Mutating an antibody Fv against a TrmB-type transcription regulator

A glutamine near the end of a target helix is the landmark of this site, since both antibody chains meet on it. The target is a transcription regulator TrmB N-terminal domain-containing protein from Archaeoglobaceae (possibly just one domain of it), and the binder is a 225-residue Fv. All structures and binding effects here are computed, not measured.

Target sequence: MNCETILECFYGINDSDAQIYRLLIKRNLKIEEISQILGRGENSVYKSLQKLLIAGLVVREKKVLPGGGYYYTYRSVSPGKLAEEMRRIMKEWCEKVAFTINEFEEKFGGD

Starting Fv: VH: QVQLVQSGAEVKKPGSSVKVSCKASGGSIYDLKISWVRQAPGQGLEWMGGILQLADHTNYAQKFQGRVTITADESSAYMELSSLRSEDTAVYYCATQELIEGVLTTLYWGQGTLVTVSS VL: DIQMTQSPSTLSASVGDRVTITCRASQNINNHLAWYQQKPGKAPNLLIYKASNLHTGVPSRFSGSGSGTEFTLTISSLQPDDLATYYCQQSYNLSTFGQGTKVEVK

Predicted structure:
């Protein structure tokens, strides 16, 4: 296993995606602001945010401008909520594995 | 709002390294973006790099890439400059960078640390 | 890295004069520009952020304008307390300071 953090291992994101997740724990930011803080191009930030949104690590909020346009701000799902979800997934996985082990024994464990 | 206190002046020989510290009074710097800026005698300000520990993020000006290392713990940031030369004689500042109305802005400065490089 | 060029390097003016300092970026930096005042032996102080916004506590005789690649700091009526060196700083990509403008009294 070549992942270095629980986020990489569990959610399949890379280091640069994880930087954005960490930045957004205490901040609610638009793409331009993330780009400034991390020194990354806006297109690169956008791509990372799409991965984080799909993985359920980040949420976004639409902000409507008085003139009729809009933009999004992004913030991270709290580490506490992620830990709770990871524990639930691990429990479900252990239950499924235990069930599969029992089926293996029943099918092939004849004397 | 944030007070940054830096380590004391240092005298160094060419070829050595220096490590300057920067501490936030009464608080953590873990979620603050801290940058380092130097000023040689009679010269202008020169941005060196910065760190945001929360995001596990560092960046460096191209000029200093490879010679400067910026690190932090929860209370302090550190700047280490290696392979010192006489041209590195300067006052070294740490400072906070914050978004103000959506634009990253350098706001609170430490008092500066004089590093003198002489043989 | 983005280059920031200030002019002039040194400026002599009388108390009451209108003083103008310019800063040019080597590429478009939108409004990601700040101005700082530095007095001898002291750390710089923020004057203007976002190209034109006055920082809290800064006298109203200071103003900033510009966007893109050309920016101006103006002191409408120079006071003795304004004798200092002034720097622009871009924060659009990494960060870069201009070389500074020293303001002196005639």
């Amino acid at each position: 296993m070549n992942c270095e953090t629980i986020l990489e291992c569990f959610y399949g994101i890379n280091d640069s995606d994880a930087q954005i997740y960490r930045l957004l724990i205490k901040r609610n930011l638009k793409i331009e602001e993330i780009s400034q803080i991390l020194g990354r191009g806006e297109n690169s930030v956008y791509k990372s945010l799409q991965k984080l949104l799909i993985a359920g690590l980040v949420v976004r909020e639409k902000k409507v401008l008085p003139g009729g346009g809009y933009y999004y701000t992004y913030r991270s799902v709290s580490p506490g909520k992620l830990a709770e979800e990871m524990r639930r997934i691990m429990k479900e996985w252990c239950e499924k594995v235990a069930f599969t082990i029992n089926e293996f024994e029943e099918k092939f464990g004849g004397d | 709002q944030v007070q940054l206190v830096q380590s004391g002046a240092e005298v160094k020989k060419p070829g050595s390294s220096v490590k300057v510290s920067c501490k936030a009074s009464g608080g953590s710097i873990y979620d603050l973006k801290i940058s380092w800026v130097r000023q040689a005698p009679g010269q202008g300000l020169e941005w060196m790099g910065g760190i945001l520990q929360l995001a596990d993020h560092t960046n460096y000006a191209q000029k200093f890439q490879g010679r400067v290392t910026i690190t932090a713990d929860e209370s302090s940031a550190y700047m280490e400059l290696s392979s010192l030369r006489s041209e590195d004689t300067a006052v070294y500042y740490c400072a906070t960078q914050e978004l103000i109305e959506g634009v990253l802005t350098t706001l609170y400065w430490g008092q500066g640390t004089l590093v003198t490089v002489s043989s | 890295d983005i280059q920031m060029t200030q002019s002039p390097s040194t400026l002599s003016a009388s108390v009451g004069d209108r003083v103008t300092i310019t800063c040019r970026a080597s590429q478009n930096i939108n409004n990601h520009l700040a101005w700082y005042q530095q007095k001898p032996g002291k750390a710089p102080n923020l004057l203007i952020y976002k190209a034109s916004n006055l920082h809290t506590g800064v006298p109203s005789r200071f103003s900033g304008s510009g966007s893109g690649t050309e920016f101006t700091l103006t002191i409408s009526s120079l006071q003795p307390d304004d004798l200092a060196t002034y720097y622009c700083q871009q924060s659009y990509n990494l960060s870069t300071f201009g070389q500074g403008t020293k303001v002196e009294v005639k």

H: marks the binder's heavy chain and L: its light chain, while target residues have no prefix. Numbering runs sequentially along each chain, with no antibody scheme applied. Each design is made from and compared with the template, meaning the best design so far.

That glutamine is Q36. In the starting model, H:G102 and H:L104 of CDR-H3 make backbone hydrogen bonds with it, and L:H32 rests against it. H:L104 also covers Q36 and I37, H:L99 lies on E33 and I37, and H:K33 hydrogen-bonds to the I37 backbone. In CDR-H2, H:A55 sits on L23, H:H57 touches L38, and H:D56 makes a backbone hydrogen bond with Q19. H:D31 adds a salt bridge with K26 and a backbone hydrogen bond with R27.

The first design is H:L52F, in CDR-H2, and the predicted change in binding is a large decrease. The leucine only grazes L23, R27 and I37, whereas the phenylalanine presses on L23, I37 and L38. However, H:A55 comes off L23 and H:L104 loses its packing on Q36 and I37, although L:H32 gains a hydrogen bond to Q36. The ring seems to win its contacts by displacing other parts of the binder.

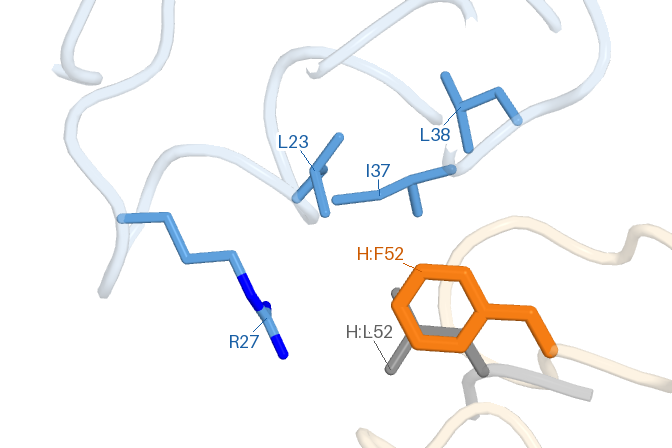
H:L52F beside target L23, R27, I37 and L38, with the old side chain gray, the new one orange and target residues blue. The close-ups each come from a single predicted structure, whose polar contacts are dashed; the description keeps to bonds found in a majority of the models.

After H:A55M, predicted binding deteriorates sharply. The alanine's methyl group sits directly on L23, but with methionine the complex cannot be modelled confidently, so there are no new contacts to read. A hydrophobic side chain suits a leucine partner in principle, which suggests that the trouble is size.

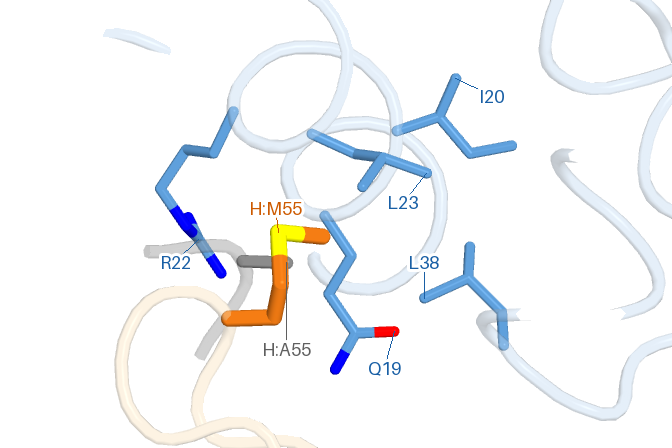
H:A55M with target Q19, I20, R22, L23 and L38.

H:E101D versus the template comes out about equivalent in predicted binding. This CDR-H3 position has no lasting contact with the target as either residue. The mutation keeps the negative charge and only shortens the side chain, and it is not carried forward.

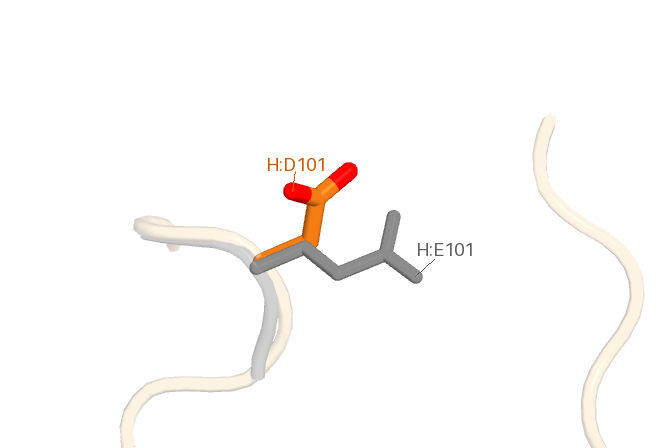
H:E101D, with no target residue near enough to draw.

For H:G102K, the computed effect on binding is a large decrease. Glycine makes a backbone hydrogen bond with Q36, while the lysine variant finds no reliable placement on the target. Glycine can adopt backbone angles that are costly for other residues, so the loop may need it to approach the helix.

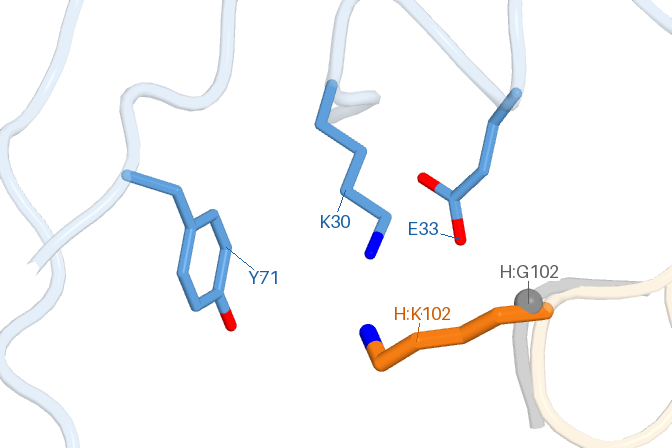
H:G102K with target K30, E33 and Y71.

With H:L52H/H:G102L, modelled binding deteriorates badly. A polar ring replaces the leucine that brushes L23, R27 and I37, and a branched side chain replaces the glycine bonded to Q36. The resulting complex is too uncertain to interpret. Both positions have already proved sensitive, so either mutation or both could be responsible.

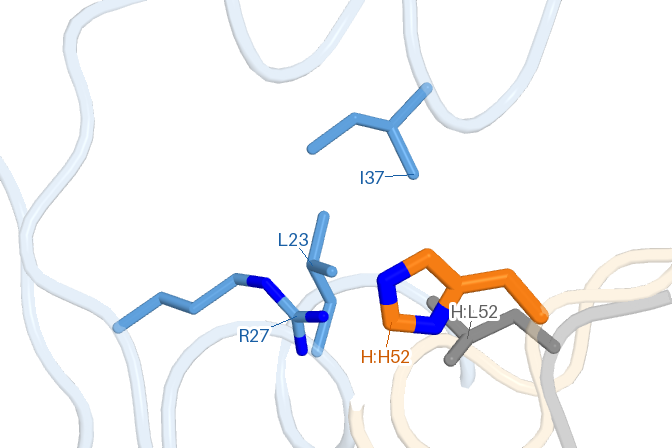
H:L52H laid onto the template's pose, with target L23, R27 and I37.

Against the template, H:D56S is predicted to bind about equally well. Serine keeps the backbone hydrogen bond with Q19 and adds a hydrogen bond to R22. Removing a negative charge near that arginine may offset the new bond, or an exposed hydrogen bond may simply be worth little. The template keeps its aspartate.

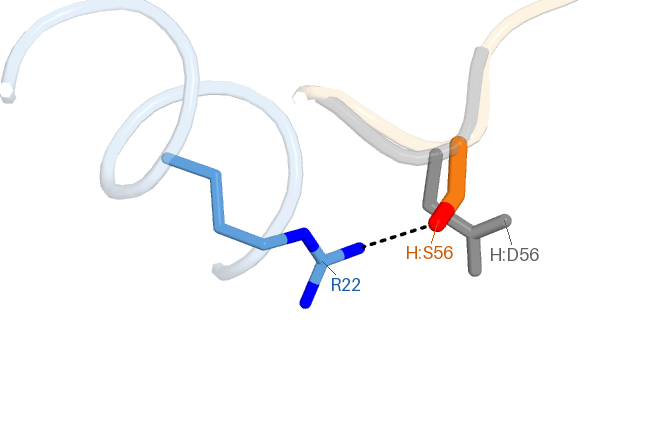
H:D56S next to target R22.

H:L104R gives a large decrease in predicted binding. The leucine both hydrogen-bonds to Q36 through the backbone and lies across Q36 and I37. With arginine, no trustworthy binding mode emerges. A likely reason is that a charged group is costly to pull out of water and makes a poor partner for I37.

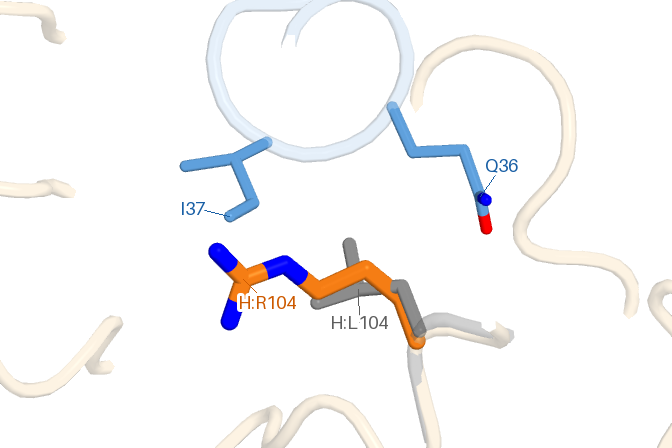
H:L104R laid onto the template's pose, with target Q36 and I37.

Binding after H:L52P/H:L104P is expected to deteriorate severely, and the model cannot settle on a complex. Proline would cover less of Q36 and I37 than H:L104 does, lacks a backbone NH and restricts loop shape. It could also distort CDR-H2 where H:L52 skims L23, R27 and I37. This design cannot separate those effects.

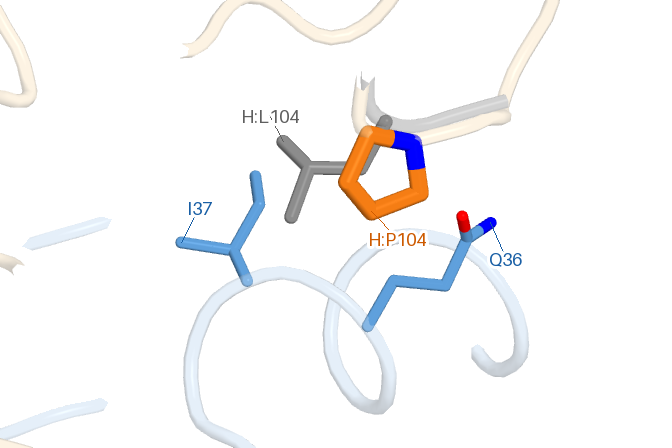
H:L104P laid onto the template's pose, with target Q36 and I37.

H:G102D versus the template is weaker in the prediction. The backbone hydrogen bond with Q36 survives, and the aspartate contacts K30 and E33, forming a salt bridge with K30. That also puts its carboxylate close to the negative E33, which may cancel the benefit. Since lysine fares even worse here, charge alone is an unlikely explanation, and the position probably prefers no side chain.

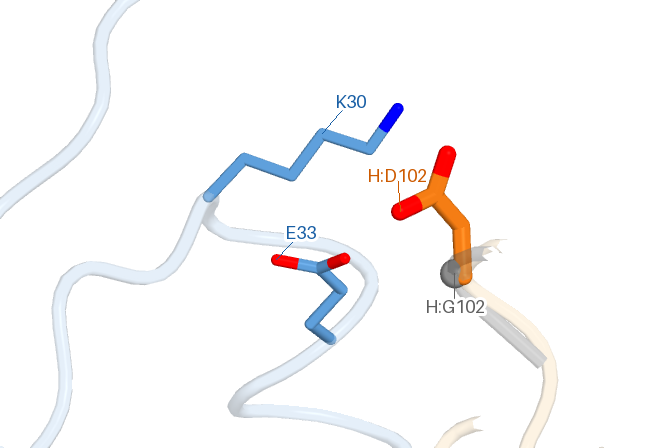
H:G102D with target K30 and E33.

For L:H32Y, in CDR-L1, the predicted change in binding is an increase. Histidine and tyrosine both rest on Q36, so the contacts do not really explain the gain. The longer side chain may simply fit the glutamine better. L:H32Y goes into the template.

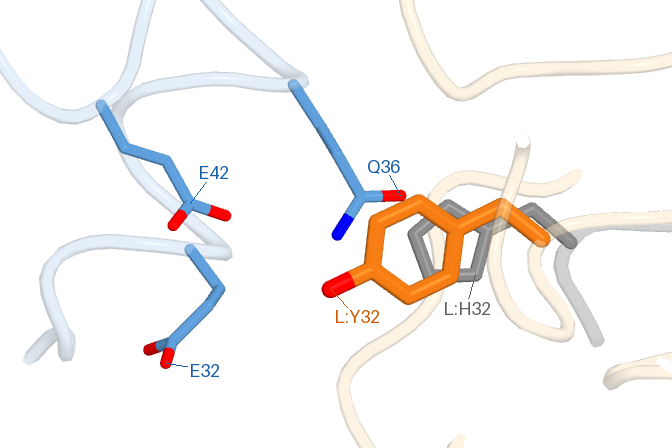
L:H32Y with target E32, Q36 and E42.

After H:L54E/H:T58I, both in CDR-H2, computed binding improves. H:L54 offers only a backbone hydrogen bond with R22. Glutamate keeps that and adds salt bridges with K26 and R27, while nearby H:H57 gains a hydrogen bond to Q19. Neither H:T58 nor H:I58 holds a contact with the target. Placing an acid against this basic loop is the likelier source of the gain, but neither mutation is tested alone, and the isoleucine could act indirectly. Both join the template.

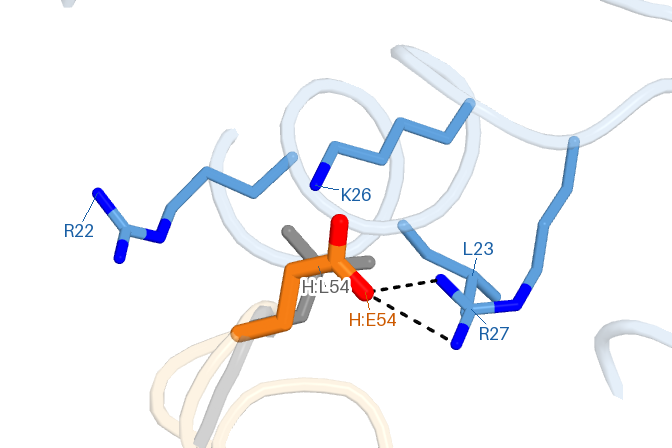
H:L54E with target R22, L23, K26 and R27.

Compared with the template, L:N53S is roughly equivalent in modelled binding. Neither asparagine nor serine at this CDR-L2 position engages the target consistently, so swapping one small polar residue for another has little to act on. The asparagine stays.

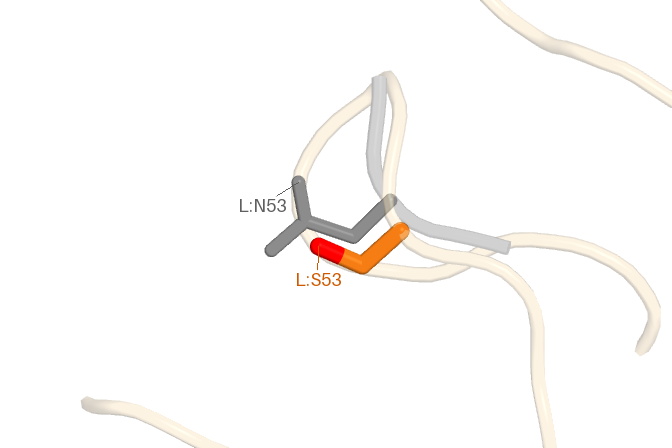
L:N53S, with no target residue near enough to draw.

H:A55H/H:L104H brings a large decrease in expected binding. It puts polar rings in place of the aliphatic side chains on L23 and on Q36 and I37, and no dependable complex results. The blame cannot be divided, though the outcome agrees with the earlier single mutations at both positions.

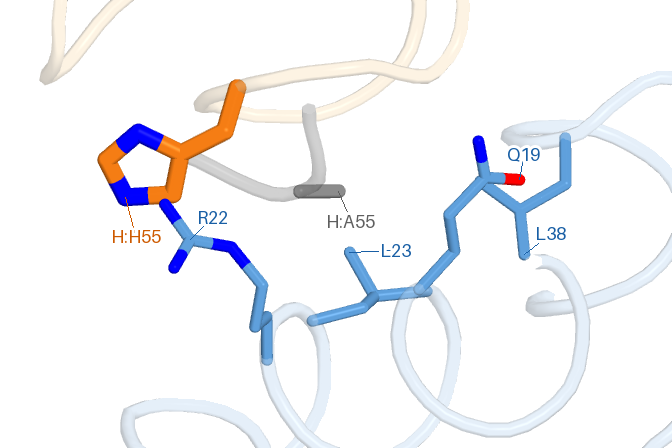
H:A55H laid onto the template's pose, with target Q19, R22, L23 and L38.

With H:N59W, predicted binding deteriorates greatly. The asparagine, in CDR-H2, makes only glancing contact with L38 and G39. Tryptophan leans on L38 and hydrogen-bonds to its backbone, and H:A55 picks up a backbone hydrogen bond with R22. In exchange, H:A55 leaves L23, H:D56 loses its bond with Q19, and H:H57 loses its bond to the L38 backbone. As with H:L52F, a big ring appears to unseat its neighbours.

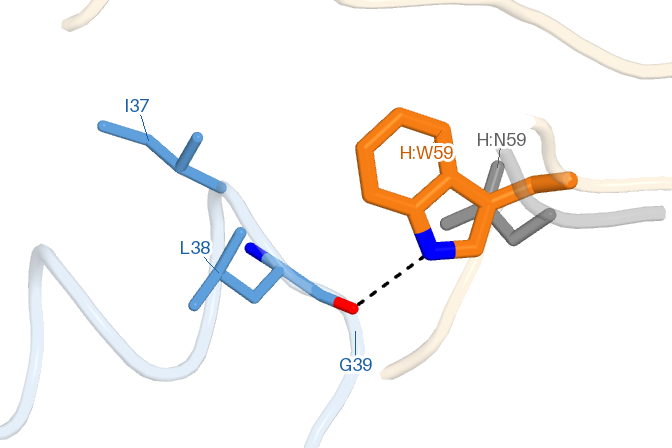
H:N59W with target I37, L38 and G39.

L:Y32K versus the template is predicted to be about equivalent. Lysine still lies against Q36 and also reaches E32 for a salt bridge. An aromatic ring therefore seems unnecessary here, and the charge pair may make up for whatever the ring provides. With no clear gain, tyrosine is retained.

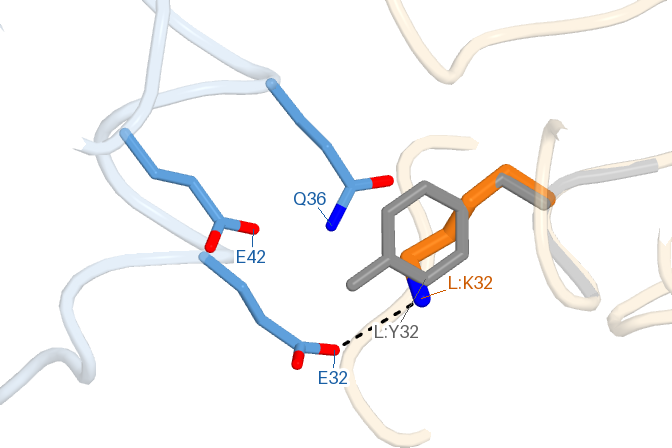
L:Y32K with target E32, Q36 and E42.

For H:H57N, the computed change in binding is an increase. In the template, histidine hydrogen-bonds to Q19 and the L38 backbone while touching L38. Asparagine does all of this and also nestles against Q19. Elsewhere, the H:D31 salt bridge with K26, seen in the starting model, returns, and L:L94 of CDR-L3 meets G39. The smaller amide plausibly supplies the same hydrogen bonds while letting the Fv sit closer. H:H57N joins the template.

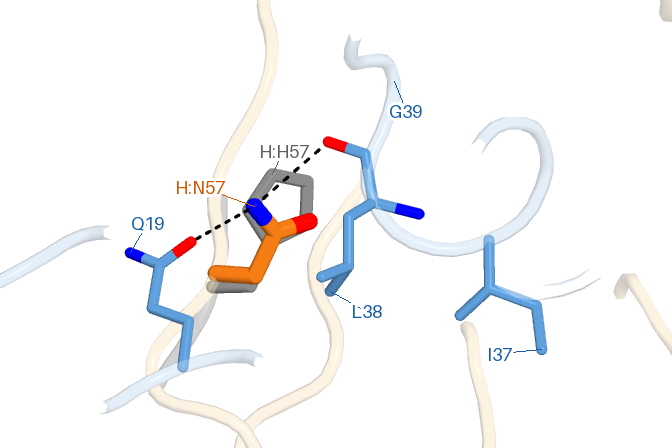
H:H57N with target Q19, I37, L38 and G39.

Binding after H:L52Y is predicted to deteriorate. Where leucine lightly touches L23, R27 and I37, tyrosine packs against L23 and I37 and hydrogen-bonds to R27. Meanwhile H:D31 loses both its salt bridge with K26 and its backbone hydrogen bond with R27. As with phenylalanine, filling this space seems to cost more elsewhere than it earns locally.

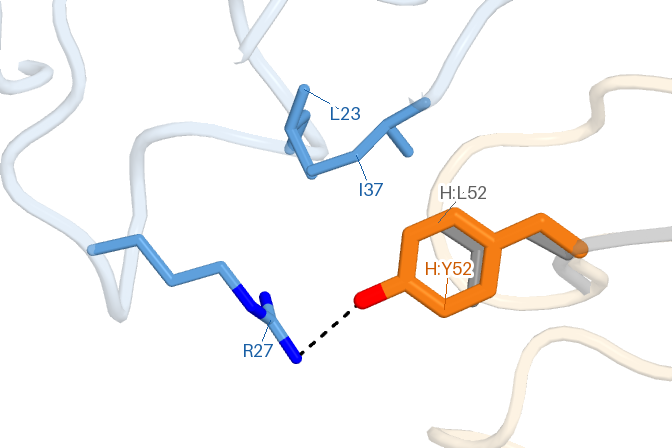
H:L52Y with target L23, R27 and I37.

Against the template, H:A55Q is far weaker in predicted binding. Alanine's contact with L23 gives way to a complex that cannot be placed with any confidence. Polar glutamine and nonpolar methionine fare alike here, which points to a lack of room.

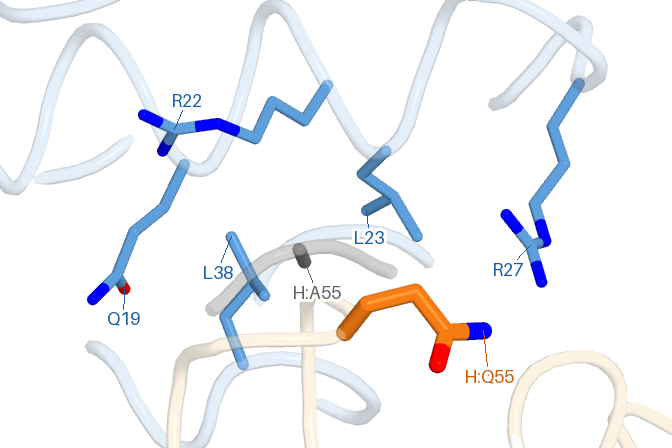
H:A55Q laid onto the template's pose, with target Q19, R22, L23, R27 and L38.

The best design overall is H:L54E/H:H57N/H:T58I/L:H32Y. Its interface is modelled confidently, and it is predicted to bind far better than the starting Fv.

Final sequence: VH: QVQLVQSGAEVKKPGSSVKVSCKASGGSIYDLKISWVRQAPGQGLEWMGGILQEADNINYAQKFQGRVTITADESSAYMELSSLRSEDTAVYYCATQELIEGVLTTLYWGQGTLVTVSS VL: DIQMTQSPSTLSASVGDRVTITCRASQNINNYLAWYQQKPGKAPNLLIYKASNLHTGVPSRFSGSGSGTEFTLTISSLQPDDLATYYCQQSYNLSTFGQGTKVEVK

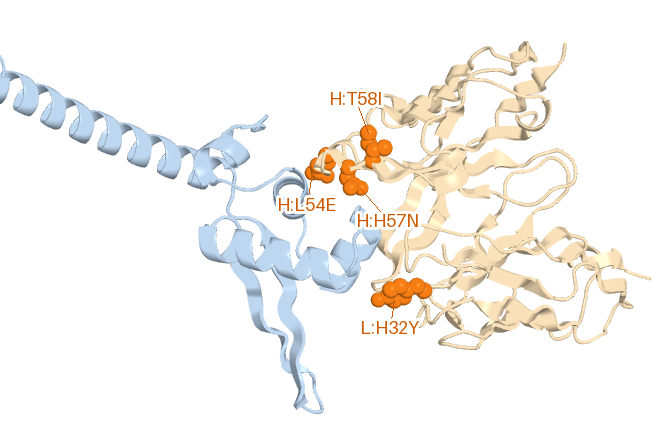
The whole final complex, with the target pale blue, the binder pale orange and the side chains that differ from the start as orange spheres.

So what does this target want? Around Q36 and I37, the predictions favor a close-fitting CDR-H3, with glycine at H:102 and leucine at H:104 making backbone hydrogen bonds to Q36. H:L99 and H:K33 also hold I37, though neither is varied here. On the light chain, tyrosine at L:32 is preferred over histidine as a partner for Q36, and lysine does about as well.

At the basic K26 and R27 loop, the favored design presents the acids H:D31 and H:E54, with the caveat that the glutamate is only tested alongside H:T58I. Across Q19, L23 and L38, the predictions favor a compact CDR-H2: alanine at H:55, leucine at H:52, and asparagines at H:57 and H:59 to hydrogen-bond with the L38 backbone.

They disfavor aromatic rings at H:52, tryptophan at H:59, longer side chains at H:55, and replacing either H:G102 or H:L104. Conservative swaps away from the interface make little predicted difference. Above all, when a bulkier residue gains contacts on this surface, check what the rest of the binder gives up for them.